User: The target is ribosome-recycling factor from Nocardioides.
Target sequence: MINDILNEADDKMGKSVDATREDFATLRAGRITPTVFNKLTVEYYGTPTPIQQLATFTSPEPRVIVIAPFDASAMPNIEKAIRDSDLGVNPSNDGRVLRAVFPELTEERRKDYIKQAREKAEGGRVSVRQVRQKAKQNLEKLEKDGEIGKDDLTGAEKRLDGMTKKHTDAIDDLLKAKEAELLEV
Starting minibinder: SVTVEELKERIEKAQEGFVEAMKELKELAEKGNEEDSKEYLEEMAEDKENFGYFIDFMERAIKKKEEEEQ

Here is the predicted structure of the unmutated complex.
């Protein structure tokens, strides 16, 4: 009924906000954390294995990650996975650890990241609005079929609009925080 | 081909390296400001969990290899 439609919409809108937050995490600024490697897998004993399960990660300096494989035999495949990734780093290998140095952002790169953040935020807001549109159609169908009254539809649509604003405001807040991070030198 | 004894040796060396890595992270957390120390401690917790998965994987590999050698 109405609550089921609105609860589903709220959940899906929340997932759109979460996806936007995850998109922003890929825009690296300030201290680098091991999360930059989250999407990398490495072939290990015939199995694609998450890189985090094959090494420890230490950050002794803000934009440096030292990678110490648990098993030295995995070193060549770990190095290849990092080198072939879209992270833009070429790790150095001293035989015991890999050292990945992430360059500081140039002004040009910073502007590019801000542009990407704005694009990702707009995608998130579009996703939230698409959820609203579907929920509104479902609510209007209930009223057209006589399952709810006109006053019930009006109240449900008001709740849906408030929910939509809440989630688009959350995305706007995420973007503002990310822009402040990227503009901080 | 990798033997059971070689797999056990790799586990032992990995344990030694893991202990040293945890010591280094702990030292960084003790030297860092409050925010950095929290981050290093979170990294230690994540590394400990992931090392557990690695050990489980290696122990299963050893068990499978032992069964094949019978």
């Amino acid at each position: 009924m109405i609550n089921d439609i609105l609860n589903e919409a709220d959940d899906k809108m929340g997932k759109s906000v979460d996806a936007t937050r995850e998109d922003f995490a890929t825009l690296r600024a300030g201290r680098i954390t091991p999360t930059v490697f989250n999407k990398l897998t490495v072939e290990y004993y015939g199995t694609p294995t998450p890189i985090q399960q094959l090494a420890t990660f230490t950050s002794p300096e803000p934009r440096v990650i030292v990678i110490a494989p648990f098993d030295a035999s995995a070193m060549p495949n770990i190095e290849k996975a990092i080198r072939d990734s879209d992270l833009g780093v070429n790790p150095s290998n001293d035989g015991r650890v890999l050292r990945a140095v992430f360059p500081e952002l140039t002004e040009e790169r910073r502007k590019d990241y801000i542009k990407q953040a704005r694009e990702k935020a707009e995608g998130g807001r579009v996703s939230v609005r698409q959820v609203r549109q579907k929920a509104k159609q479902n609510l209007e169908k209930l009223e057209k079929d006589g399952e709810i009254g006109k006053d019930d539809l009006t109240g449900a649509e008001k709740r849906l609009d408030g929910m939509t604003k809440k989630h688009t405001d959350a995305i706007d807040d995420l973007l503002k925080a990310k822009e402040a991070e990227l503009l901080e030198v | 081909s990798v033997t059971v004894e070689e797999l056990k040796e790799r586990i032992e060396k990995a344990q030694e390296g893991f202990v040293e890595a945890m010591k280094e992270l702990k030292e960084l957390a003790e030297k860092g400001n409050e925010e950095d120390s929290k981050e290093y401690l979170e990294e230690m917790a994540e590394d400990k969990e992931n090392f557990g998965y690695f050990i489980d994987f290696m122990e299963r590999a050893i068990k499978k290899k032992e069964e094949e050698e019978q």

Expert: All structures and binding effects here come from computation, not from experiment.

User: The first trial is E39->K, in the binder's second helix. Where does it land relative to the start?

Expert: Below it, in the predictions. The change reverses a charge, but neither version settles reliably on the target, so contacts cannot explain the drop.

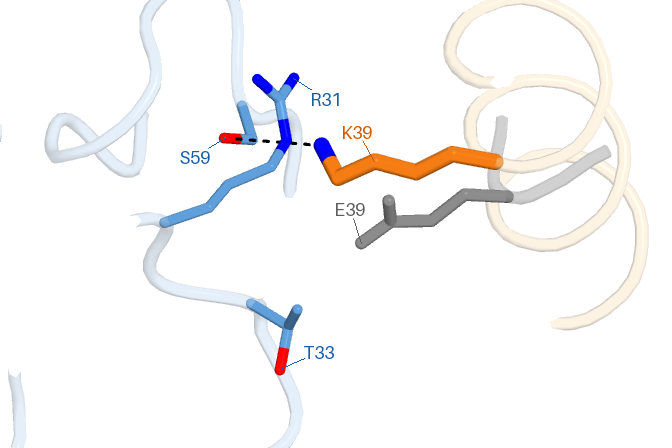
Binder E39->K with target R31, T33 and S59, showing the old side chain in gray, the new in orange and target residues in blue. In every panel, a dashed line is a polar contact in that particular model; the text counts only contacts that most of the models share.

User: Do L7->M, A14->S and A21->Y, in the first helix, give better affinity?

Expert: No, predicted affinity is about equal. Even with an added hydroxyl and a large aromatic side chain, the binder's placement remains uncertain.

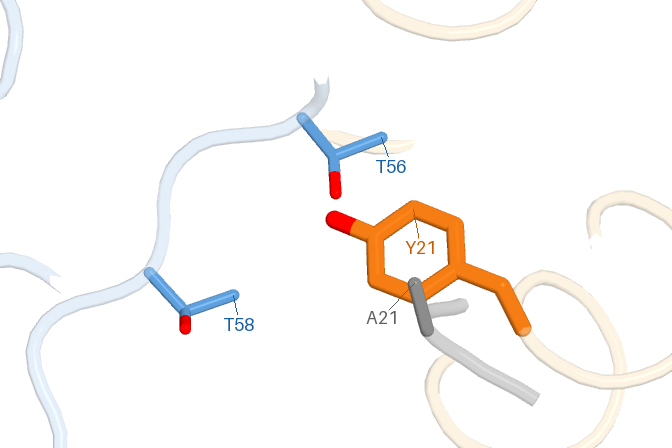
Binder A21->Y with target T56 and T58.

User: Are E43->P and F54->L likely to make the binder stickier?

Expert: No, it is predicted to be less sticky, again without a dependable pose. Proline may disrupt the second helix, and leucine removes an aromatic ring, but their effects cannot be separated.

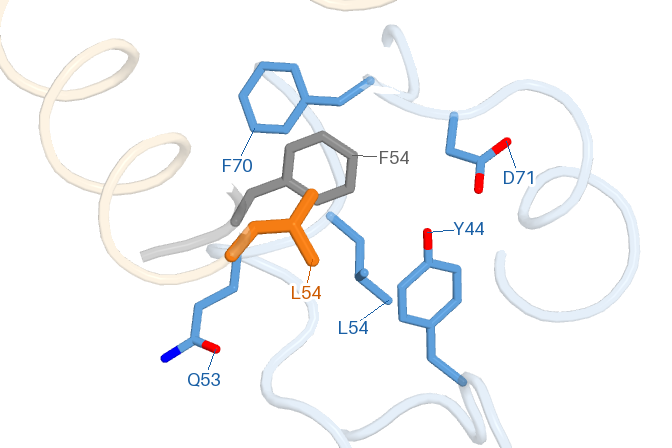
Binder F54->L with target Y44, F70 and D71.

User: Do L25->M and Y53->I weaken binding?

Expert: No, predicted binding looks unaffected. A pose does emerge, with M25 against target T58 and I53 against target Q53, but it brings no overall gain. The start remains the best design so far.

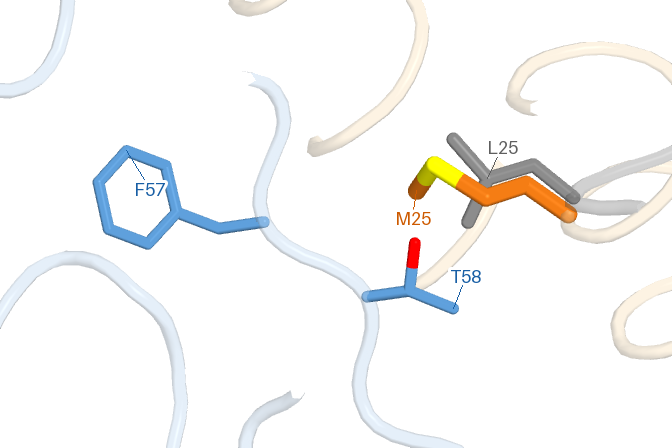
Binder L25->M with target F57 and T58.

User: Where does a variant with D47->F, N50->D and F57->Y land?

Expert: Below the start, as modelled. These changes move a negative charge along the second helix and add aromatic bulk, but there are no trustworthy contacts to account for the loss.

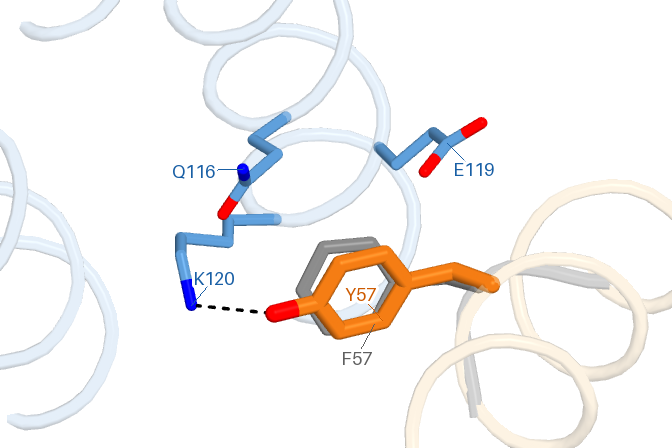
Binder F57->Y with target Q116, E119 and K120, the old binder overlaid on the new pose.

User: Do A14->I, E39->Q and F57->V improve affinity?

Expert: No, computed affinity is about the same. Introducing branched hydrophobic residues and removing a charge leaves the binding position unresolved.

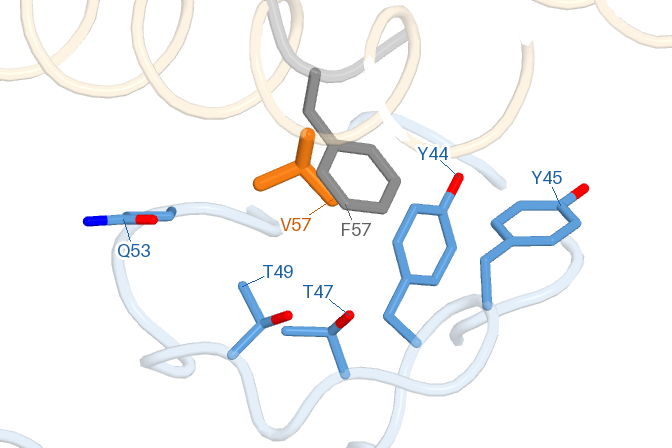
Binder F57->V with target Y44, Y45 and Q53.

User: Are E39->D and F54->W likely to make it stickier?

Expert: Yes, it is predicted to be stickier, and it now has a well-defined pose. W54 lies against target Y44, F70 and D71 and hydrogen-bonds to Y44, while D39 only grazes target R31. Tryptophan's broad ring and NH group plausibly suit this aromatic patch, though neither change is tested alone. Both carry forward.

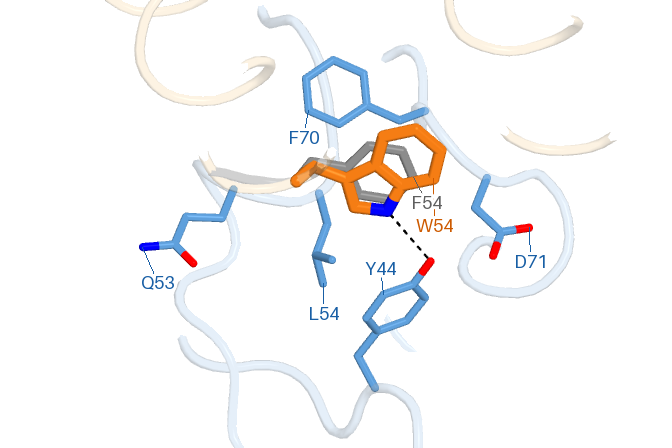
Binder F54->W with target Y44, F70 and D71.

User: On that new design, do N50->L, F51->L and F57->D weaken binding?

Expert: Yes, greatly, the predictions say. Before, binder N50 rests on target Q52 and Q53, binder F51 on target F70, and binder F57 on target Y44 and Y45. Afterward, no reliable pose remains. Losing aromatic packing and placing a charge beside the tyrosines may both contribute.

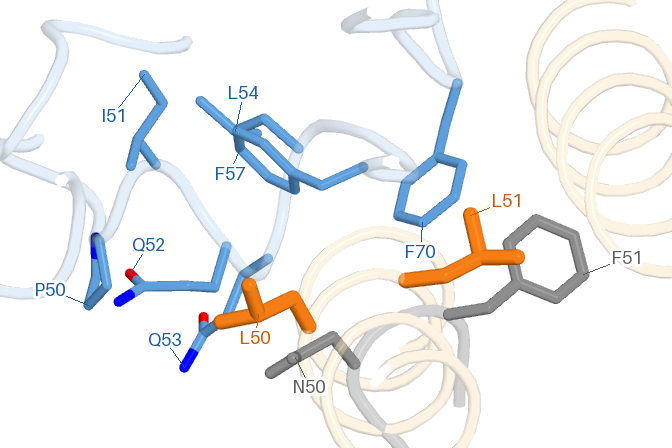
Binder N50->L and F51->L with target Q52, Q53 and F70, overlaid on the earlier design's pose.

User: Where do F18->Y and F51->N put it?

Expert: Far below the best design so far in predicted binding, with no clear pose. Binder F18 had packed on target T56, and F51 on target F70. Both replacements are more polar, which may spoil those contacts.

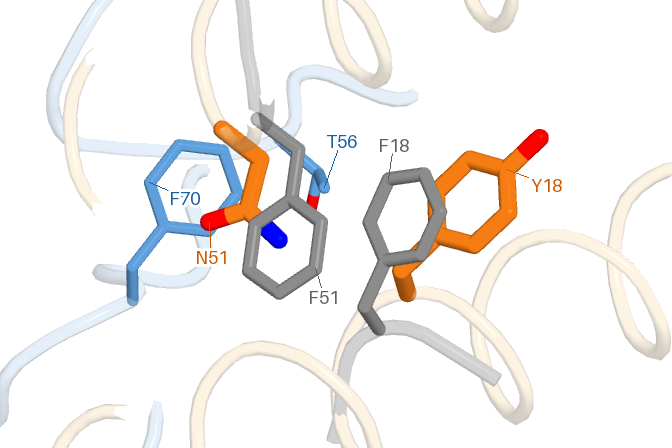
Binder F51->N and F18->Y with target T56 and F70, overlaid on the earlier design's pose.

User: Do N50->T and W54->F give better affinity?

Expert: No, predicted affinity is much poorer and the pose becomes uncertain. Phenylalanine cannot make tryptophan's hydrogen bond to target Y44. That fits an important role for W54, but threonine, which replaces N50 beside target Q52 and Q53, could share the blame.

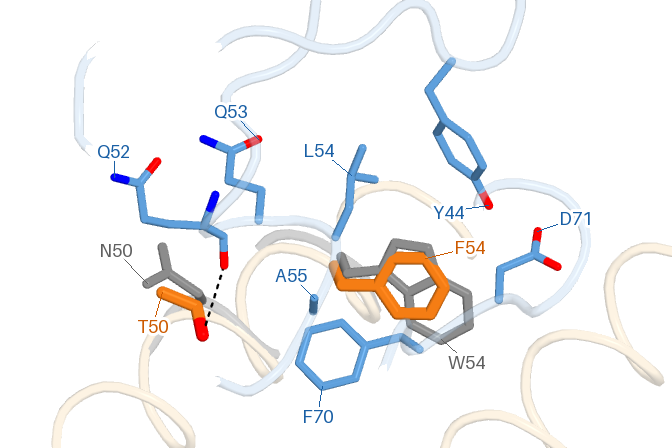
Binder W54->F and N50->T with target Y44, Q52, Q53 and F70.

User: Are A21->F and F51->R likely to make it stickier?

Expert: No, it is expected to be less sticky, and its placement is unclear. A bulky ring may crowd target T56 where A21 fits, while arginine replaces the ring packed on target F70 with a charged group.

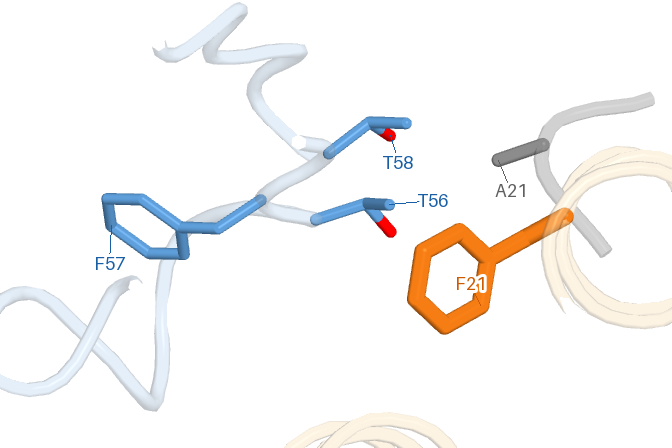
Binder A21->F with target T56, F57 and T58.

User: Do A14->V, D36->Y and Y40->W weaken binding?

Expert: Yes, sharply, in the model, leaving no dependable pose. Previously, A14 packs on target F70, D36 forms a salt bridge with target R31, and Y40 packs on target S59 and hydrogen-bonds to its backbone. The changes remove that acid and hydroxyl and add bulk, any of which could matter.

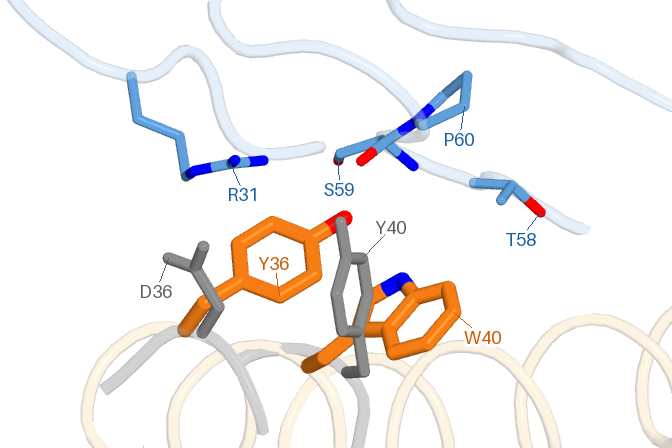
Binder D36->Y and Y40->W with target R31 and S59, overlaid on the earlier design's pose.

User: Where does the D47->N variant land?

Expert: Far above the best design so far, by prediction, so it takes over. N47 keeps the packing on target T56 and adds a hydrogen bond to the backbone of target F57. Binder E43 also gains one to the backbone of target S59, while W54 loses its packing on target D71. A neutral amide probably suits this strand because it can donate a hydrogen bond and is easier to bury than aspartate.

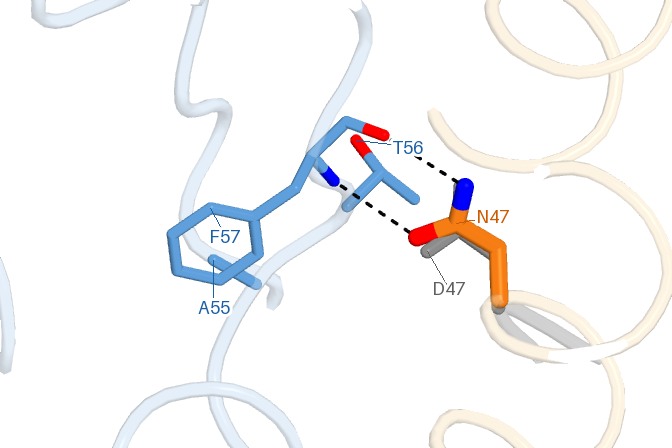
Binder D47->N with target A55, T56 and F57.

User: Do D39->S, E43->K and N47->S improve affinity further?

Expert: No, computed affinity is far poorer, with no convincing pose. D39 had only brushed target R31 and T33, but E43 had packed on target P34 and hydrogen-bonded to S59. Lysine cannot accept hydrogen bonds as glutamate does, and serine may be too short to reach the target F57 backbone as N47 does.

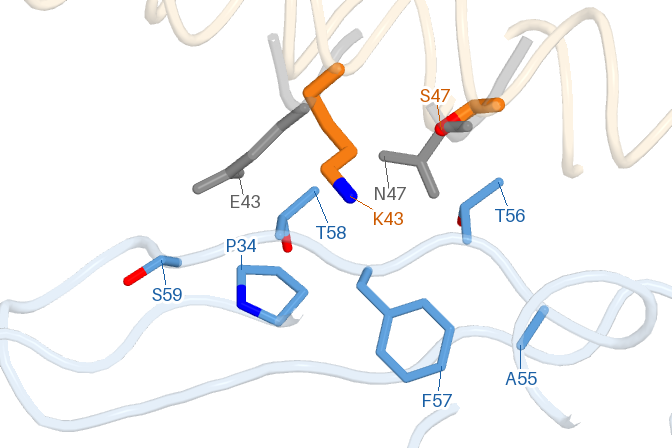
Binder E43->K and N47->S with target P34, F57 and S59.

User: Are F18->L and N50->G likely to make it stickier?

Expert: Yes, it is predicted to be stickier, and both carry forward. Packing at both positions becomes lighter: L18 just skims target T56, and G50 skims target Q52, Q53 and F70. Binder D39 now packs on target T33. Smaller residues might let the helices seat better, but the contacts do not clearly explain the gain.

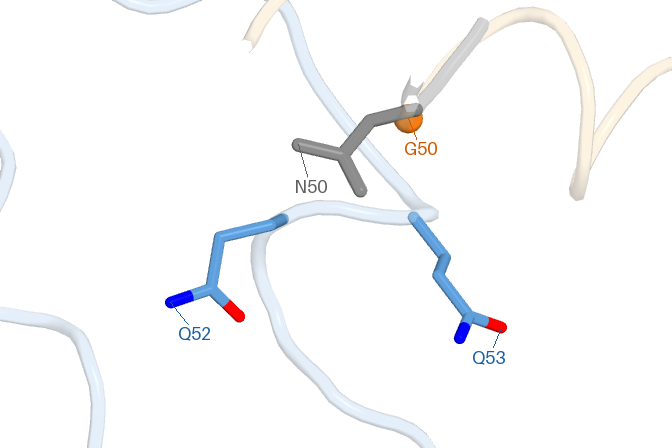
Binder N50->G with target Q52 and Q53.

User: Do A21->T, E43->Q and A61->K weaken binding?

Expert: No, they strengthen predicted binding and are kept. T21 retains the packing on target T56 and adds a hydrogen bond to it. Q43 keeps the contacts with target P34 and S59, adds packing on T58, and restores the hydrogen bond to the S59 backbone. K61 reaches target Y45, where alanine had no steady contact. Binder D39 and Y40 lose their packing on target T33 and S59, respectively. The added hydrogen bonds and reach may outweigh that, though no single change can be credited.

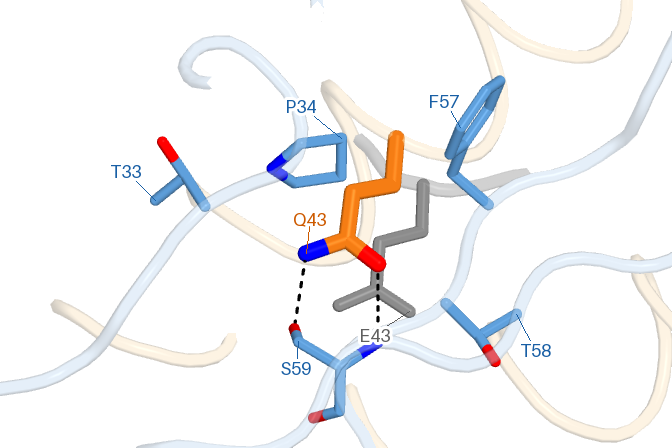
Binder E43->Q with target P34, T58 and S59.

User: Which design is best overall, and what does this target want from a binder?

Expert: That last design is best, with far better predicted binding than the start: SVTVEELKERIEKAQEGLVETMKELKELAEKGNEEDSKDYLEQMAENKEGFGYWIDFMERKIKKKEEEEQ

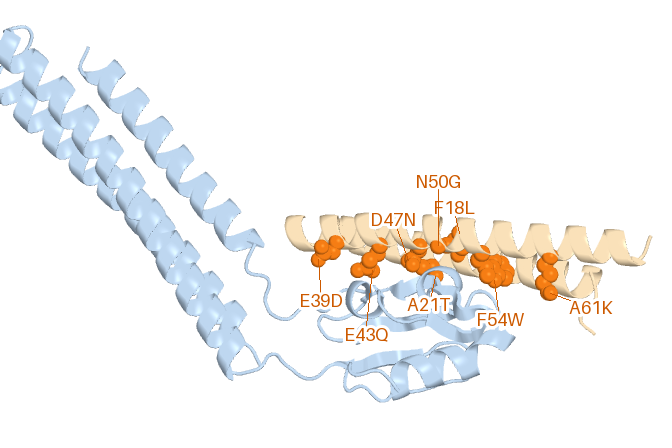
The final complex, with the target pale blue, the binder pale orange and side chains that differ from the start as orange spheres.

The predictions favor aromatic residues on the binder's second helix: F51, W54 and F57 cover the target's Y44, Y45 and F70, with W54 also hydrogen-bonding to Y44. Binder A14, Y53 and K61 add packing on target F70, Q53 and Y45, respectively.

Along target T56 to S59, they favor neutral hydrogen-bonding side chains: binder T21, Y40, Q43 and above all N47, the one gain traced to a single change. Binder L25 packs alongside on target T58. Complementary charges complete the interface, with binder E35 and D39 pairing with target R28, binder D36 with target R31, and binder R10 with target D71.

The predictions argue against aspartate at binder position 47 and lysine at 39. More tentatively, since these changes come in groups, they discourage replacing the aromatic residues at 51, 54 and 57, removing the acid at 36, adding a bulky ring at 21, or putting proline or lysine at 43.